Side-chain changes in a nanobody directed at an anti-sigma factor antagonist

The site on this target, an anti-sigma factor antagonist from the Bacteroidota/Chlorobiota group, is a largely helical surface where nonpolar side chains lie among hydroxyl and charged groups. A binder must cover the former without leaving the latter short of hydrogen-bond partners. All structures and outcomes described here are model predictions, and none has been tested experimentally.

Target sequence: MLTIDHISDGVIRLSGRFDAAQADMAMKELENVSDDTTLDFEELAYISSMGLGILIKTHKQLQEKGKVMRIINVNKHIKDVFRFTSLDKIFKIE

Starting nanobody: QVQLVESGGGLVQAGGSLRLSCAASGSISSSDPVGWYRQAPGKQRELVAAIFSLGIRVYADSVKGRFTLSRDNAKNTVYLQMNSLKPEDTAVYYCNVGLNRDYWGQGTQVTVSS

Modelled complex:
């Protein structure tokens, strides 16, 4: 199950598993971000290929407005996924 | 169990075009990511172009505007149209299906002469 919480101005925490079943909810929660956004992955254990697609969509949406999507607190598994897909060269990851 | 066969590579003069094909031996799910990577001698493999879930296309900055990725689900085939080729595009091109780092085709050589 995936939980998305707006913790503070511009900071959104994703918790649990970002699998394909969560895609519609995640797109709805992220479709209206319009300013610099930090996605906090501290409690995110897993991301599917559908989850990656949603992140790319959000990144492009913000980039079109001259804004930045940052991702922080990424675990080793998800870092390996980003590296394999070369998304580590596209996303701003701390 | 899906096997991938790349084709369409060759020697081409700078400014020319090539169309690469990646044929799969079995059905590729429409939700599976598909993409092209390339590796030049002495360099790491890099993403060239991919179609992710949701149909979102990503291109490496070095090829944006010159390369176009498409897929034909009826033929289980992914294409990479490469225009305005540069010597820097010289590499072996590999296709990949589904974020599976163990599922690569044999590759097809592209050599761009100046």
């Amino acid at each position: 199950m995936l939980t998305i919480d707006h913790i503070s101005d511009g900071v959104i925490r994703l918790s649990g598993r970002f699998d394909a079943a969560q895609a519609d909810m995640a797109m709805k929660e992220l479709e209206n971000v319009s300013d610099d956004t930090t996605l906090d992955f501290e409690e995110l254990a897993y991301i599917s290929s559908m989850g990656l697609g949603i992140l790319i969509k959000t990144h492009k949406q913000l980039q079109e407005k001259g804004k930045v999507m940052r991702i922080i607190n990424v675990n080793k598994h998800i870092k390996d996924v980003f590296r394999f897909t070369s998304l580590d060269k596209i996303f701003k990851i701390e | 169990q899906v096997q991938l066969v790349e084709s369409g590579g060759g020697l081409v003069q700078a400014g020319g075009s090539l169309r690469l094909s990646c044929a799969a031996s079995g059905s590729i799910s429409s939700s599976d990511p598909v993409g092209w990577y390339r590796q030049a001698p002495g360099k790491q493999r890099e993403l060239v172009a991919a179609i992710f879930s949701l149909g979102i296309r990503v291109y490496a900055d070095s090829v944006k505007g010159r390369f176009t990725l498409s897929r034909d689900n009826a033929k289980n085939t992914v294409y990479l149209q490469m225009n305005s080729l540069k010597p820097e595009d010289t590499a072996v091109y590999y296709c990949n299906v589904g974020l599976n780092r163990d599922y690569w085709g044999q590759g097809t050589q592209v050599t761009v002469s100046s």

Residues are numbered sequentially along each chain, not by an antibody scheme. Each trial alters the incumbent, the best design so far, and is compared with it.

With F52Y+L99N in trial 1, the binder may well bind the target less avidly, according to the model. In the incumbent, CDR2 Phe52 rests against target Leu52, Ile56, Thr85 and Leu87, while CDR3 Leu99 meets target Ser49, Phe84 and Thr85. The variant has no reliable pose. Both changes put polar groups into largely nonpolar contacts, so either could be responsible.

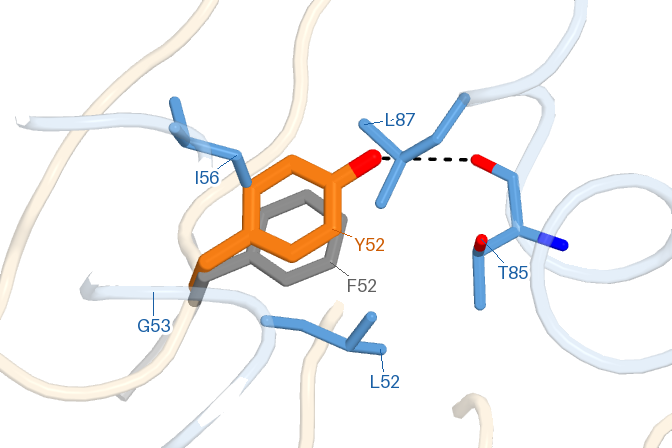
F52Y near target Leu52, Ile56, Thr85 and Leu87, with the old side chain gray, the new one orange and target residues blue. Throughout, dashed lines are the polar contacts of just the one model drawn; only those that persist from model to model count as bonds in the text.

With D32Y applied in trial 2, predicted binding is reduced. Asp32 in CDR1 has no consistent contact with the target, and the tyrosine variant cannot be placed with confidence, so the contacts leave the loss unexplained.

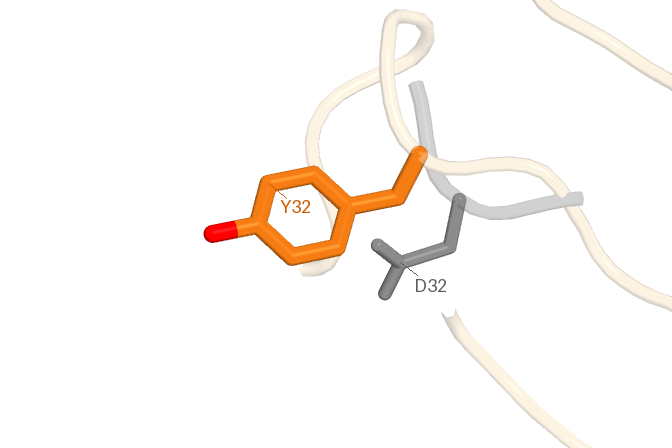
D32Y, with no target residue close enough to be drawn.

For S31G+F52V in trial 3, computed binding is lower. CDR1 Ser31 only grazes target Ser49, whereas Phe52 lies on the leucine and isoleucine patch. No dependable pose emerges. Valine may be too short to replace the ring, although glycine could also loosen CDR1.

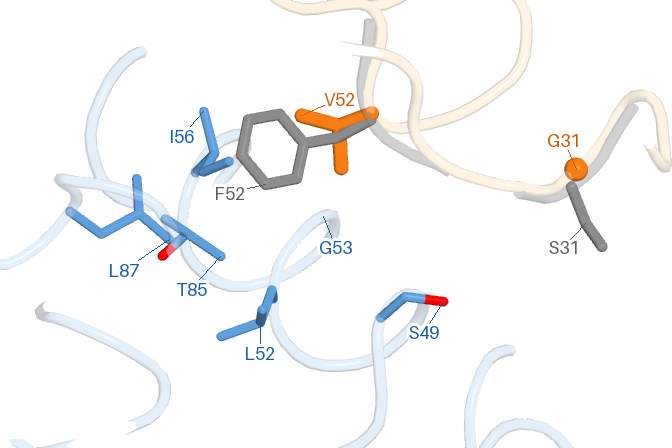
S31G+F52V laid onto the earlier design's pose, near target Ser49, Leu52, Ile56, Thr85 and Leu87.

It would seem from trial 4 that R101W leaves predicted affinity lower. CDR3 Arg101 lies against target Phe84, and with tryptophan the binding mode becomes uncertain. A rigid indole perhaps fits this spot less readily than a flexible arginine.

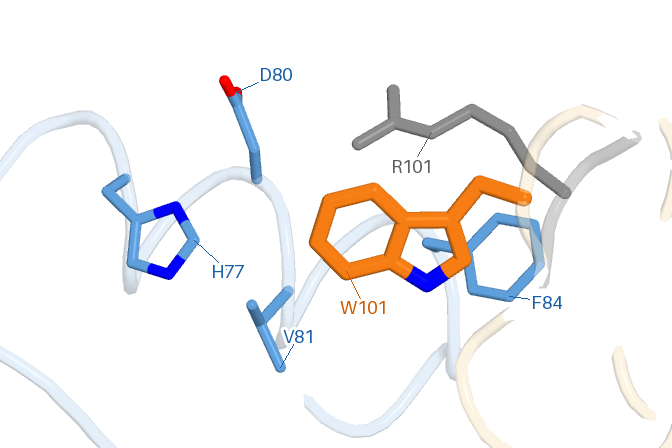
R101W near target His77, Asp80, Val81 and Phe84.

Per the model, L54V+L99Y in trial 5 probably impairs recognition of the target. CDR2 Leu54 reaches target Met27, Met50, Gly53 and Ile54, and Leu99 sits beside target Phe84. The variant is not placed convincingly. Valine may fall short of the methionines, or tyrosine may crowd the space that Leu99 fills.

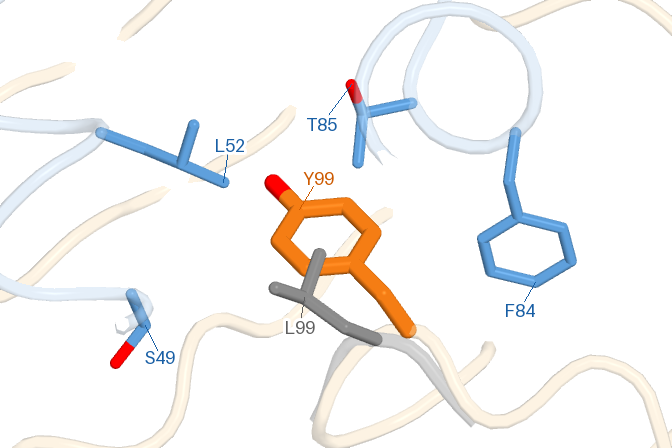
L99Y near target Ser49, Leu52, Phe84 and Thr85.

With N100V+R101S in trial 6, the binder is expected to bind less avidly. In CDR3, Asn100 brushes target Phe84 and Arg101 leans on it. The new pose is unresolved. Serine lacks the long aliphatic stem of arginine, a plausible cost that cannot be separated from the effect of valine.

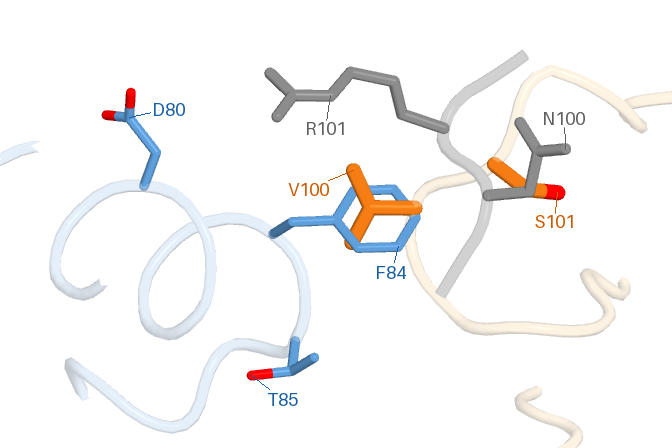
N100V+R101S laid onto the earlier design's pose, near target Asp80, Phe84 and Thr85.

With F52G applied in trial 7, modelled binding is reduced. Glycine removes the ring that covers target Leu52, Ile56, Thr85 and Leu87, and no credible pose remains. Because this change is made alone, it suggests that the ring itself matters. The starting design is still the incumbent.

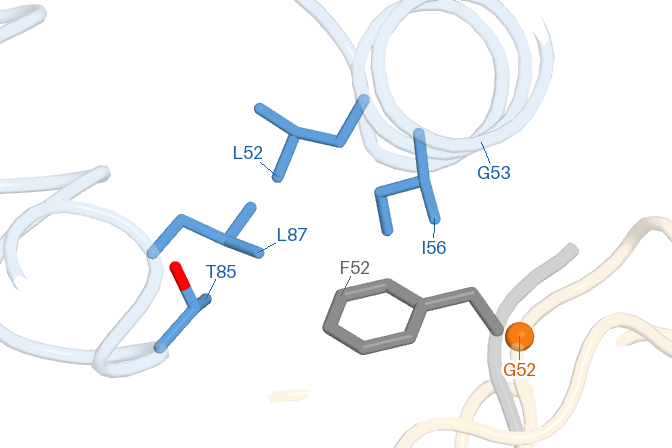
F52G laid onto the earlier design's pose, near target Leu52, Ile56, Thr85 and Leu87.

For S53G in trial 8, predicted binding is higher. CDR2 Ser53 hydrogen-bonds to target Ser49 and touches Met50. Glycine gives up the Met50 contact but bonds to Ser49 through its main chain, including a backbone-to-backbone link, while binder Leu99 loses its contact with that serine. Removing the side chain probably lets the loop approach more closely. S53G is carried forward.

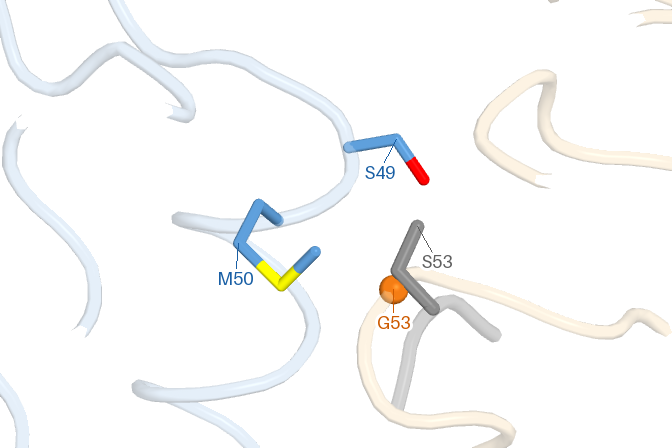
S53G near target Ser49 and Met50.

It would seem from trial 9 that G53A+N96D leaves computed affinity far lower. In the incumbent, binder Gly53 bonds to target Ser49 and CDR3 Asn96 skims target Phe84. The variant has no trustworthy pose. A methyl group could obstruct the backbone approach, and a carboxylate would be a poor neighbour for the aromatic ring, but neither change is tested alone.

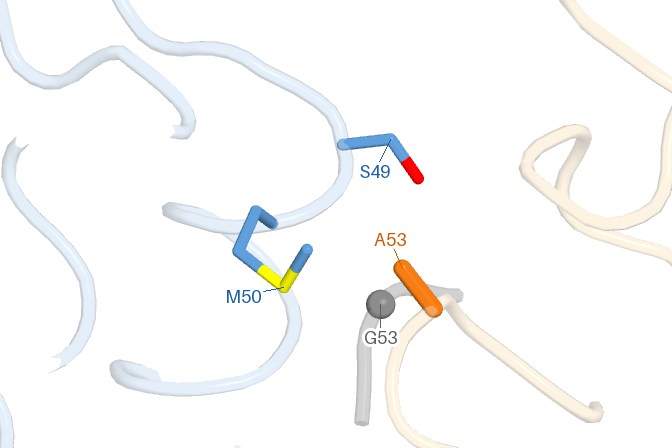
G53A near target Ser49 and Met50.

Per the model, I56D in trial 10 probably impairs recognition. The binder's CDR2 Ile56 lies along target Gly53, Ile56 and Lys57, which aspartate scarcely reaches. Binder Leu47 gains a backbone hydrogen bond to target Ser86 and binder Leu54 gains contact with target Gly53, but framework Tyr37 loses its bond to the backbone of target Phe84. Despite the nearby lysine, nonpolar coverage appears more useful here than negative charge.

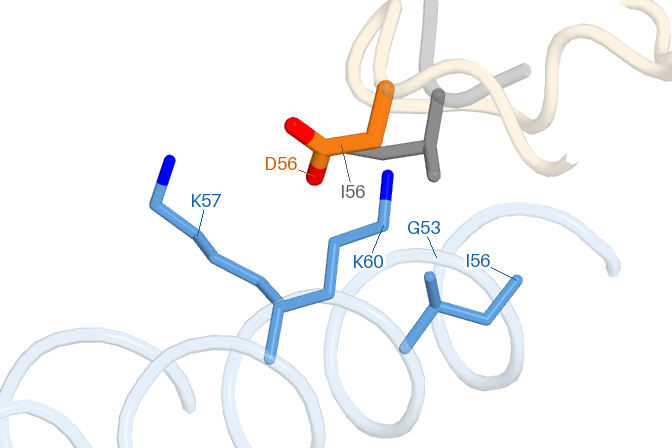
I56D near target Gly53, Ile56, Lys57 and Lys60.

With L54V+L99Y in trial 11, now on the S53G background, the binder is predicted to bind far less avidly. Before the changes, Leu54 contacts target Met27, Met50 and Ile54, and Leu99 contacts target Phe84 and Thr85. The pose again becomes indeterminate, so the pair is disfavored on both backgrounds, with the share of each change unknown.

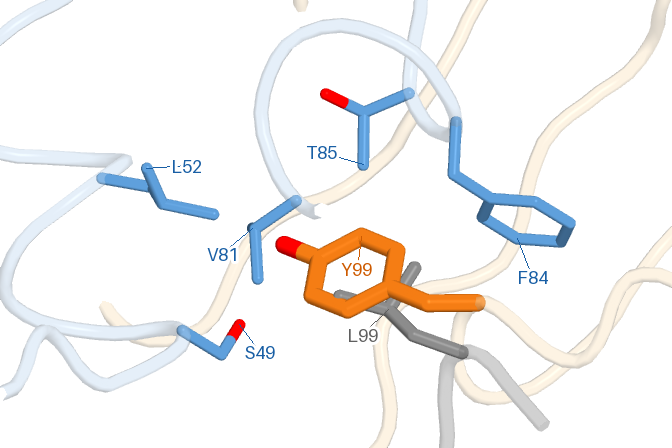
L99Y near target Ser49, Leu52, Val81, Phe84 and Thr85.

With S31Y+N96K applied in trial 12, predicted binding is greatly enhanced. Lys96 settles against target Phe84, which asparagine only skimmed, whereas Tyr31 makes no lasting contact in place of serine's faint one with target Ser49. Binder Asp32 gains a hydrogen bond to Ser49, and binder Tyr37 moves its backbone-directed bond from Phe84 to target Thr85, which it also rests against. Binder Pro33 and Leu47 lose their packing on target Ser49 and Ser86, respectively. The lysine's methylene chain plausibly suits the ring, but the gain belongs to the pair, and both changes are kept.

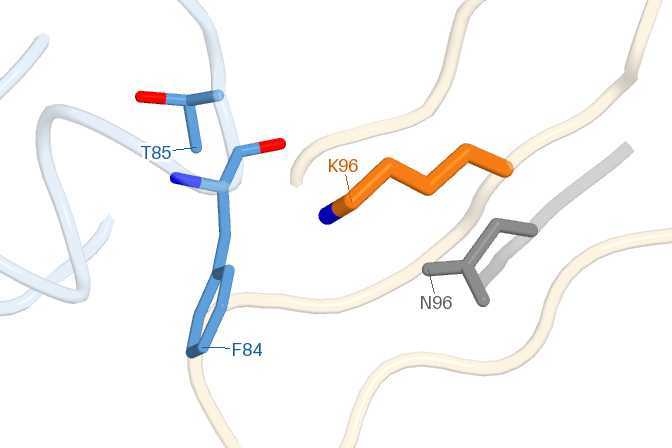
N96K near target Phe84 and Thr85.

For P33F in trial 13, computed binding is higher. CDR1 Pro33 is by now only in marginal contact with target Ser49 and Thr85, whereas phenylalanine sits firmly on Thr85. Binder Tyr37 leaves Thr85 to pack against target Phe84 and bond to its backbone again, binder Leu47 meets Thr85, and binder Asp32 loses its bond to Ser49. The larger side chain seems to fill space over the threonine. P33F joins the incumbent.

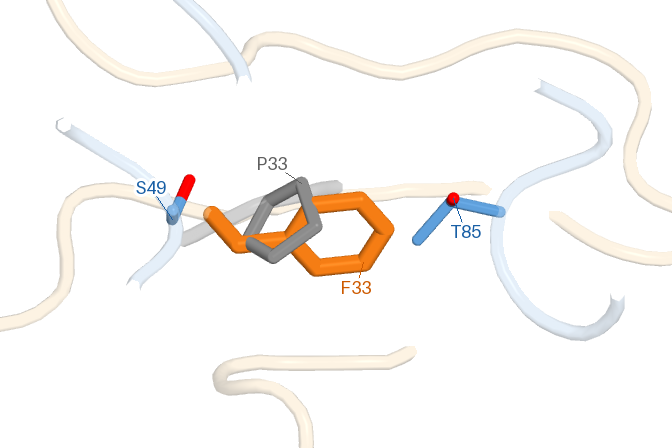
P33F near target Ser49 and Thr85.

It would seem from trial 14 that F33L+R101H leaves predicted affinity far lower. Leu33 hardly reaches target Thr85, and His101 does not sustain arginine's contact with target Phe84. Binder Tyr37, Leu47 and Leu54 lose packing on target Phe84, Thr85 and Lys57, respectively. New contacts from binder Asp32 to target Ser49 and from Tyr37 to Thr85 apparently do not compensate. Both replacements are shorter, and either or both may account for the loss.

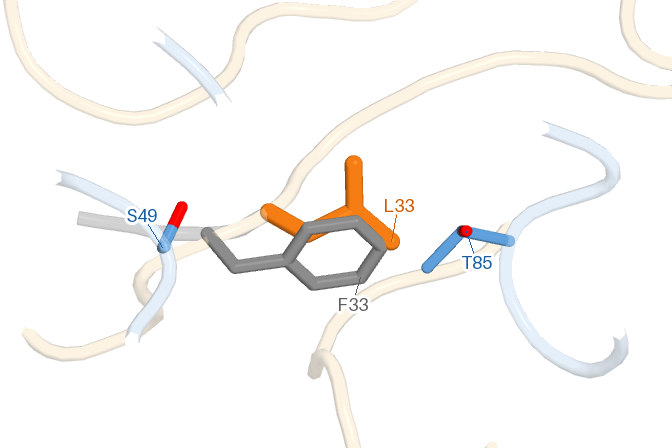
F33L near target Ser49 and Thr85.

Per the model, R57T in trial 15 probably leaves recognition intact. Arginine and threonine at this CDR2 position are both only in fleeting contact with target Lys60. Binder Tyr31 gains packing on target Met50, binder Phe33 gains a backbone hydrogen bond to target Ser49, and binder Leu99 trades target Phe84 for Leu52. Binder Leu54 loses target Lys57. These shifts appear to balance, and the incumbent keeps Arg57.

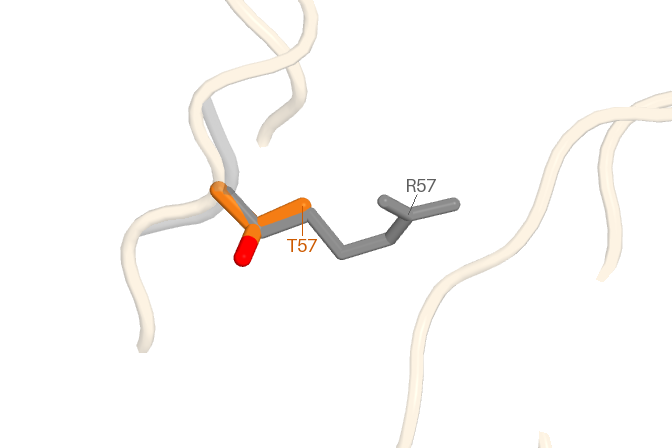
R57T, with no target residue near enough to be shown.

With L99S in trial 16, the binder is expected to bind far less avidly. Leu99 rests on target Ser49 and Phe84, whereas serine makes only glancing contact with target Val81, Phe84 and Thr85. Binder Arg101 also loses Phe84 and binder Leu54 loses target Lys57, although binder Asp32 gains packing and a backbone hydrogen bond at Ser49. This isolated change suggests that leucine both covers the target and supports the neighbouring CDR3 contact.

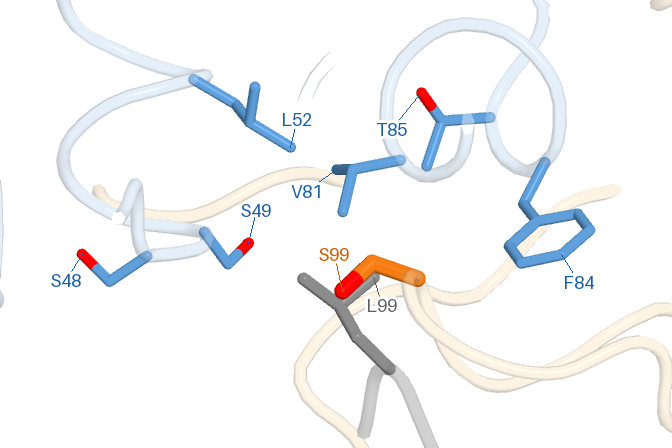
L99S near target Ser49, Val81, Phe84 and Thr85.

The best design overall comes from trial 13 and carries S31Y+P33F+S53G+N96K. Its interface is modelled with confidence, and its predicted binding is far better than that of the starting nanobody.

Final nanobody: QVQLVESGGGLVQAGGSLRLSCAASGSISSYDFVGWYRQAPGKQRELVAAIFGLGIRVYADSVKGRFTLSRDNAKNTVYLQMNSLKPEDTAVYYCKVGLNRDYWGQGTQVTVSS

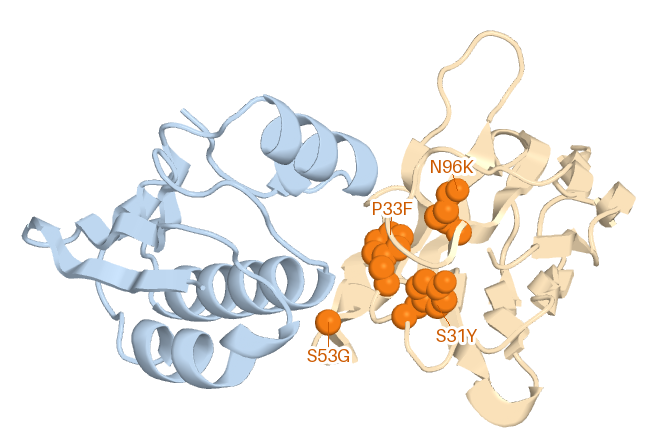
The final complex, with the target pale blue, the binder pale orange and side chains that differ from the start as orange spheres.

The predictions favor a binder that surrounds target Phe84 and Thr85. Phe84 is met by Leu99, the long side chains of Lys96 and Arg101, and framework Tyr37 and Trp104, while Thr85 is covered by Phe33 and Leu47. Lys96 is supported only together with Tyr31, and the framework residues are not varied. In CDR2, the favored arrangement has Phe52 on the patch around target Leu52 and Leu87, Leu54 against the target's methionines, a nonpolar Ile56 along the helix, and Gly53 bonding through its backbone to target Ser49. Binder position 57 tolerates arginine or threonine.

The single changes argue against removing the ring at binder position 52, or placing aspartate at 56, serine at 99, tryptophan at 101 or tyrosine at 32. Paired changes also caution, less decisively, against shorter side chains at 33, 54 and 101, tyrosine or asparagine at 99, tyrosine or valine at 52, alanine at 53 and a negative charge at 96.